Engineer: The target is the YjcQ protein from Lachnospiraceae, and the site is a patch of helices and loops. The binder is a nanobody, and numbering is sequential along each chain.

Target: MEDLTREQQRFATTLYKIYLQNRDNSVKNPASLGDAPELQKDHFPEYDCDKITALCSALRDRGYLTYSNYDNIATIICLTDKTIIYMENRFVNGLKDVVTFLTKFI

Starting binder: QVQLVESGGGLVQSGDSLRLSCTASGRTSSIGFMGWYRQAPGKRRELVADIFRDGSTDYADSVKGRFTISRDNTKDTVYLQMNSLKPEDTAVYYCNAFDVLRPRDYWGKGTQVTVSS

Modelled complex:
């Protein structure tokens, strides 16, 4: 994440929080985060969809997420395994309950 | 449940320092990070600093170089050392913690920091 600006890192952190919520809610593909308008409404009311798409583009260029482009808006936004592994090291490694966290979906 | 208790706020002069502390209690074993937010009157609550489980930190641009977040390695306590305070730093400061096993944020009740000219 050293290759990201502080704003891009905060964006990625929020996306990982959404991923965790999806896991907790037993969503079939927790890394699938939807489209920029849904993210804007639910998680980033301070941004417009063009800003969210620009942040997604920066993260995609560095392998942190994938998305499809529709009418200049990011759609079908998915976190990559690179991002999930990185964030687990950041948030989870060293927890007393790390085993519980890793086995929650097995 | 997690409860967060802040302390260390007060009224100080421009250029002074304050140290805030926040202690988490309850089911804290899956807290992945803790941090500080602030809210000035008429403004949105904004991130000030986070400290993550791996010890990495993040700071708002407006406080970088002046504020330092740190953590007691043996307790669920975080500190915010605020140096070179400015009137613009006047706000209610809230402690935040994020549980990664049951993903949700917890918030303290806040502590007022007021910086006079």

Analyst: The target offers basic residues such as Arg10, Lys17 and Arg90, along with hydrophobic Leu20, Phe91 and Leu95. All structures and binding changes here are predictions, not measurements. Each trial is compared with the template, the best design so far.

Engineer: What does G32R do in CDR1?

Analyst: It is predicted to strengthen binding and enters the template. Glycine only grazes target Phe91, whereas arginine reaches far enough to hydrogen-bond to that residue's backbone and rest against target Leu95.

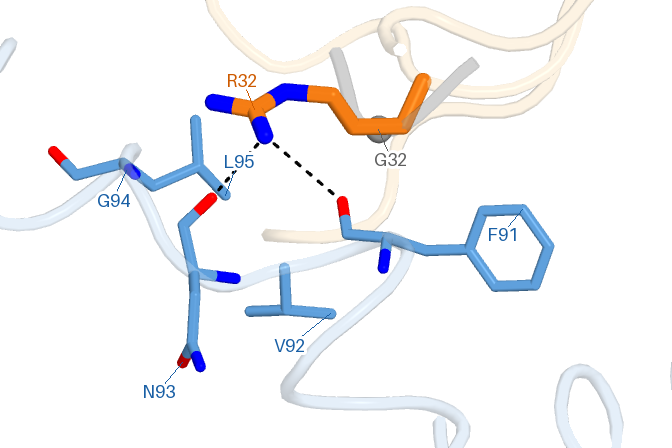
G32R near target Phe91 and Leu95, with the old side chain gray, the new one orange and target residues blue. In every panel, a dashed line is a polar contact in that particular model; some don't hold up in repeat predictions, and the text doesn't count them.

Engineer: And F98I, in CDR3?

Analyst: It underperforms badly in silico. Binder Phe98 lies against target Lys17, and with isoleucine no reliable pose emerges. A flat ring may cover lysine's hydrocarbon stem better than a branched chain does.

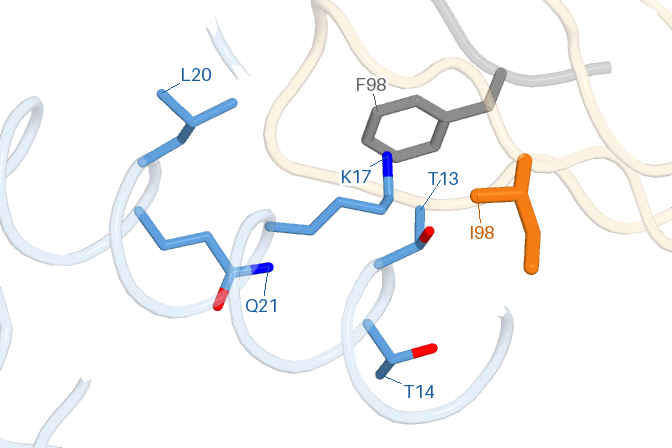
F98I near target Lys17, Leu20 and Gln21.

Engineer: What about S30F+F33V+F98Y+P103Y?

Analyst: The set is predicted to be very harmful, leaving the binder's placement uncertain. In the template, Ser30 meets target Leu95, Phe33 and Phe98 share target Lys17, and Pro103 covers target Leu20, Gln21 and Asp24. This trial cannot apportion the blame.

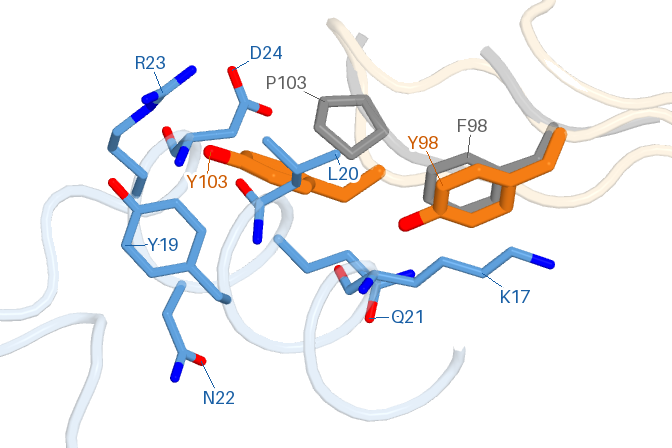
P103Y and F98Y laid onto the earlier pose, near target Lys17, Leu20 and Asp24.

Engineer: How does S29D+F52Y+V100I+D105Y fare?

Analyst: It outperforms the template in silico, so all four replacements carry forward. Binder Asp29 gains a hydrogen bond to the backbone of target Lys96. The slightly larger Tyr52 and Ile100 add packing against target Arg90 and Phe101, respectively. Tyr105 rests on target Lys17, which the template's aspartate only brushes. No one replacement can be credited.

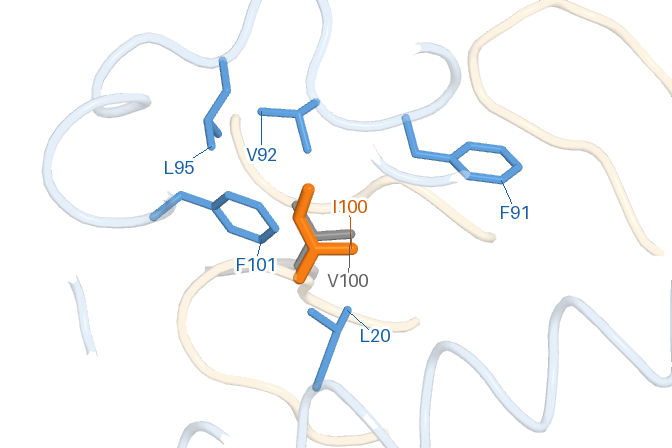
V100I near target Leu20, Val92 and Phe101.

Engineer: What happens with R32G+Y52N+F98L+L101R?

Analyst: It is predicted to destabilize the complex severely, and no dependable pose remains. The binder gives up Arg32's hydrogen bond and two interface rings, while a charge replaces the leucine lying on target Thr100 and Phe101. Any of these could contribute.

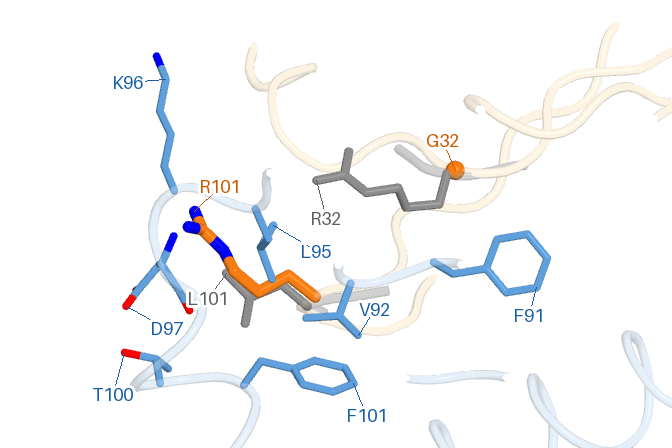
L101R and R32G laid onto the earlier pose, near target Phe91, Leu95 and Phe101.

Engineer: What does F98W do?

Analyst: It is predicted to weaken binding greatly. Phenylalanine sits against target Lys17 and Gln21, but the variant docks differently, with tryptophan by target Arg60, Gly63, Thr66 and Thr80. The larger ring may not fit the original spot.

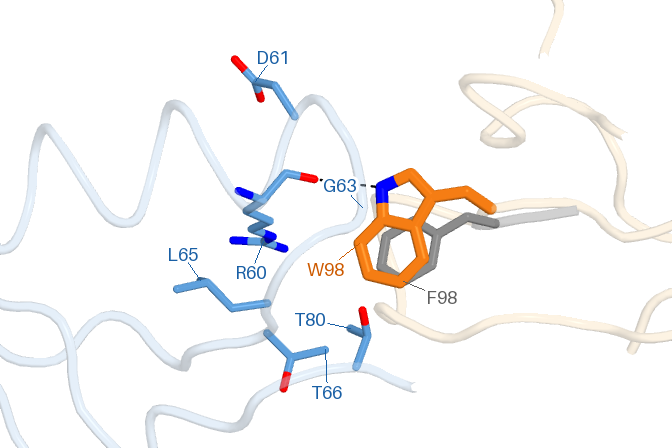
F98W near target Arg60, Thr66 and Thr80, with the old binder laid onto the new pose.

Engineer: And R53I, in CDR2?

Analyst: This replacement is predicted to be helpful and joins the template. Arg53 has no stable partner, whereas isoleucine settles against target Phe91, plausibly a good hydrophobic match. Binder Arg32 also gains a hydrogen bond to the backbone of target Asn93.

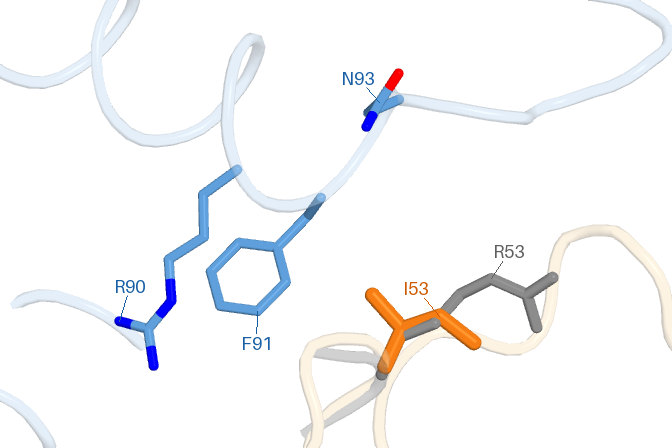
R53I near target Arg90, Phe91 and Asn93.

Engineer: What about its neighbor, D54Y?

Analyst: That is predicted to impair binding sharply. Aspartate forms a salt bridge with target Arg90, and the variant has no trustworthy pose, perhaps because bulky, neutral tyrosine cannot replace the charge pairing.

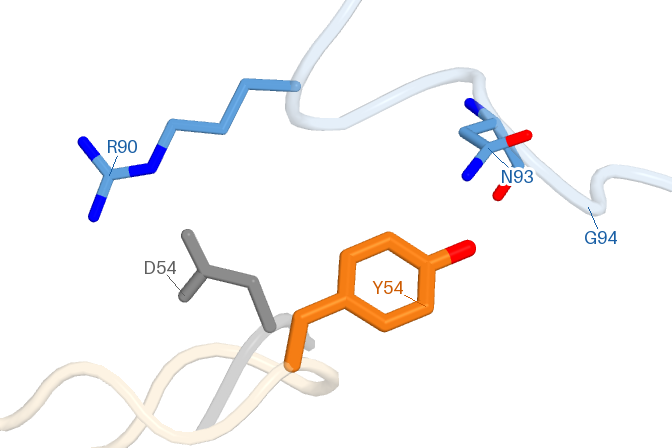
D54Y laid onto the earlier pose, near target Arg90 and Asn93.

Engineer: How does T57W+F98Q+I100W+Y105W do?

Analyst: It heavily underperforms in silico and cannot be placed reliably. In the template, Thr57 makes a backbone hydrogen bond with target Arg6, Ile100 touches target Leu20, Val92 and Phe101, and the rings at 98 and 105 meet target Lys17. Crowding or the loss of Phe98 could be responsible.

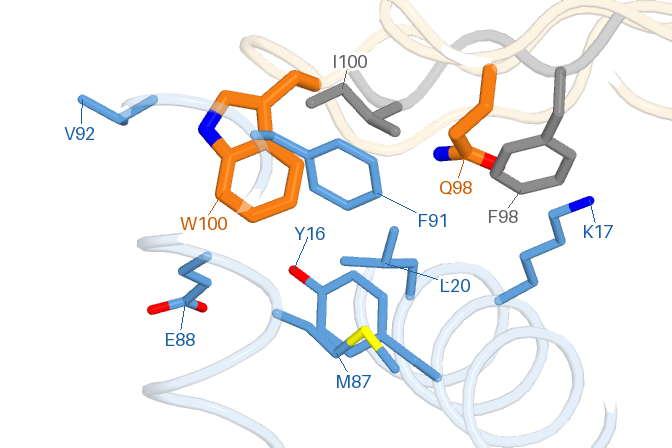
I100W and F98Q near target Lys17, Leu20 and Val92.

Engineer: And S30Q+S56I+L101I+R104T?

Analyst: Together they are predicted to be very harmful. The pose shifts, and the binder loses Ser56's hydrogen bond to target Arg90 and Leu101's contacts with target Thr100, Phe101 and Lys104. Binder positions 30 and 104 have little contact to lose, though the effects are not separated.

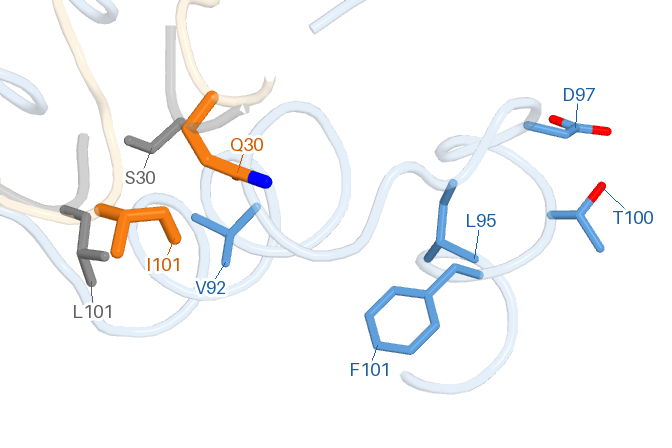
L101I and S30Q near target Leu95, Thr100 and Phe101.

Engineer: What comes of Y59L?

Analyst: It is predicted to be harmless but no real gain, so the template keeps tyrosine. Either side chain only skims target Arg10, which suggests a peripheral position.

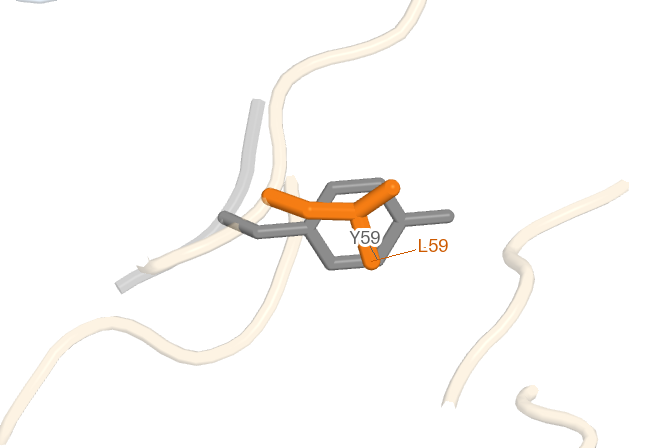
Y59L, with no target residue close enough to be drawn.

Engineer: What about Y105W alone?

Analyst: It is predicted to destabilize the complex greatly. Tyrosine leans on target Lys17, while tryptophan yields no credible pose. Its extra bulk may be the problem.

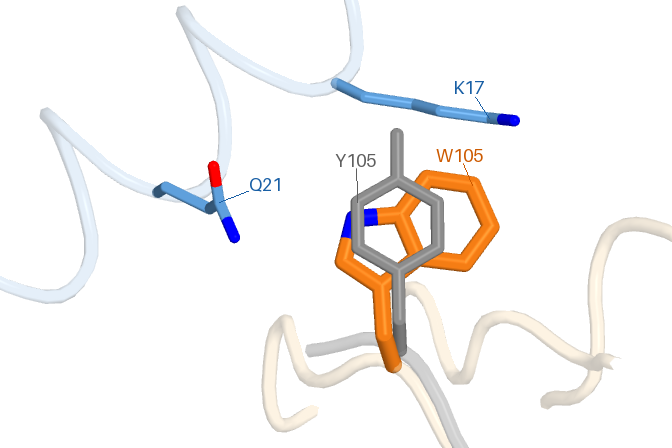
Y105W laid onto the earlier pose, near target Lys17 and Gln21.

Engineer: How does D29V fare?

Analyst: Binding is predicted to weaken sharply. Aspartate touches target Lys96 and hydrogen-bonds to its backbone. Valine's side chain cannot make that bond and merely grazes target Leu95. Binder Arg32 also loses its bond to target Asn93, so Asp29 may help position CDR1.

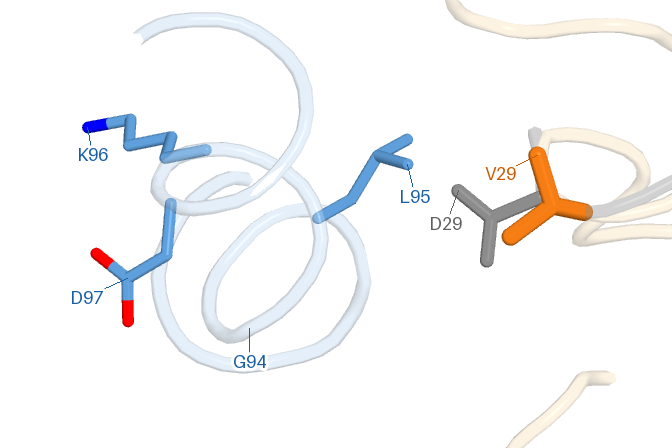
D29V near target Leu95 and Lys96.

Engineer: And R32F?

Analyst: It underperforms by a wide margin in silico, with no settled pose. Arginine hydrogen-bonds to the backbone of target Phe91 and Asn93, which a phenyl ring cannot do. Those bonds seem to matter more than bulk alone.

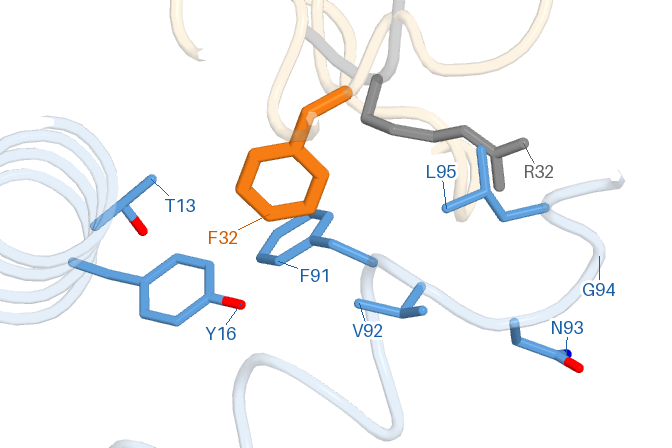
R32F laid onto the earlier pose, near target Phe91, Asn93 and Leu95.

Engineer: What does F98S do?

Analyst: It is predicted to be very harmful, and the pose becomes uncertain. Small, polar serine probably cannot reproduce the ring's packing against target Lys17 and Gln21.

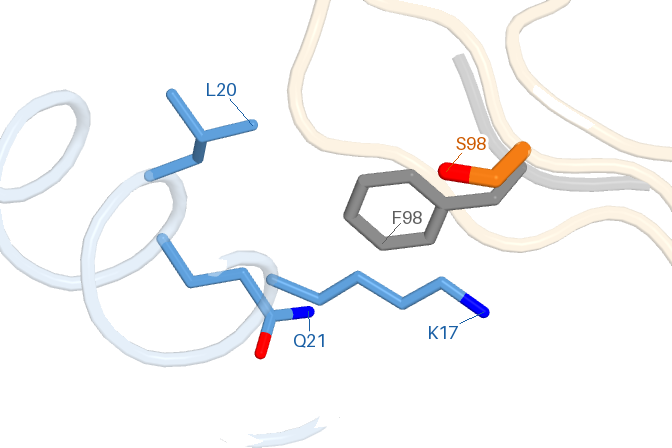
F98S laid onto the earlier pose, near target Lys17, Leu20 and Gln21.

Engineer: And F98Y by itself?

Analyst: It is predicted to impair binding severely. The ring leaves target Lys17 and Gln21 for target Leu20 and a hydrogen bond to target Arg23. Binder Asp29 and Arg32 lose their bonds to target Lys96 and Asn93. Accommodating the hydroxyl may cost better contacts elsewhere.

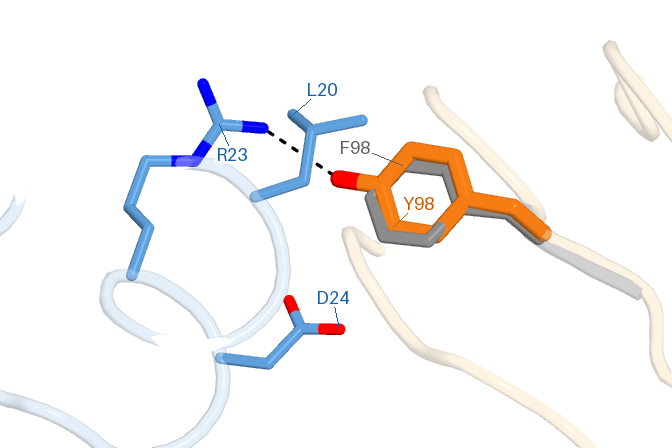
F98Y near target Leu20, Arg23 and Asp24, with the old binder laid onto the new pose.

Engineer: Which design is best overall?

Analyst: The one carrying S29D+G32R+F52Y+R53I+V100I+D105Y. It far outperforms the start in silico, and its interface is modelled with confidence.

Final binder: QVQLVESGGGLVQSGDSLRLSCTASGRTDSIRFMGWYRQAPGKRRELVADIYIDGSTDYADSVKGRFTISRDNTKDTVYLQMNSLKPEDTAVYYCNAFDILRPRYYWGKGTQVTVSS

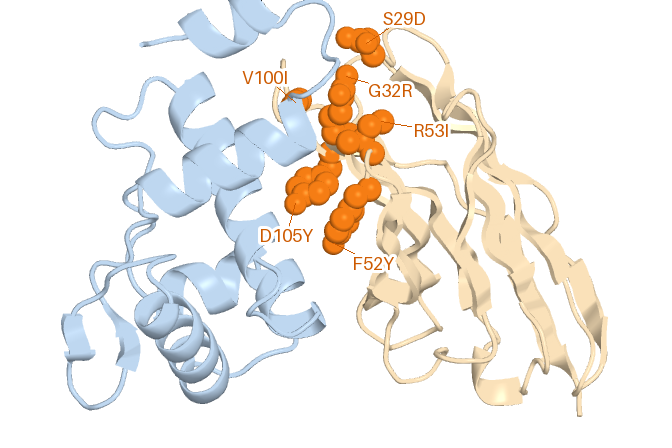
The final complex, with the target pale blue, the binder pale orange and side chains that differ from the start as orange spheres.

Engineer: What does this target want from a binder?

Analyst: The predictions favor hydrogen bonds from binder Asp29 and Arg32 to the target's backbone, hydrophobic cover of target Phe91 by binder Phe33, Tyr52 and Ile53, and an acidic Asp54 facing target Arg90. In CDR3, they favor Phe98 and Tyr105 against target Lys17, with aliphatic Ile100 and Leu101 against target Phe101. Binder positions 33, 52, 100 and 101 change only in groups, so their preferences are less certain.

The predictions argue against trading the polar anchors at binder positions 29, 32 and 54 for hydrophobic or aromatic side chains, enlarging Tyr105, or replacing Phe98, where even one added hydroxyl is expected to cost dearly.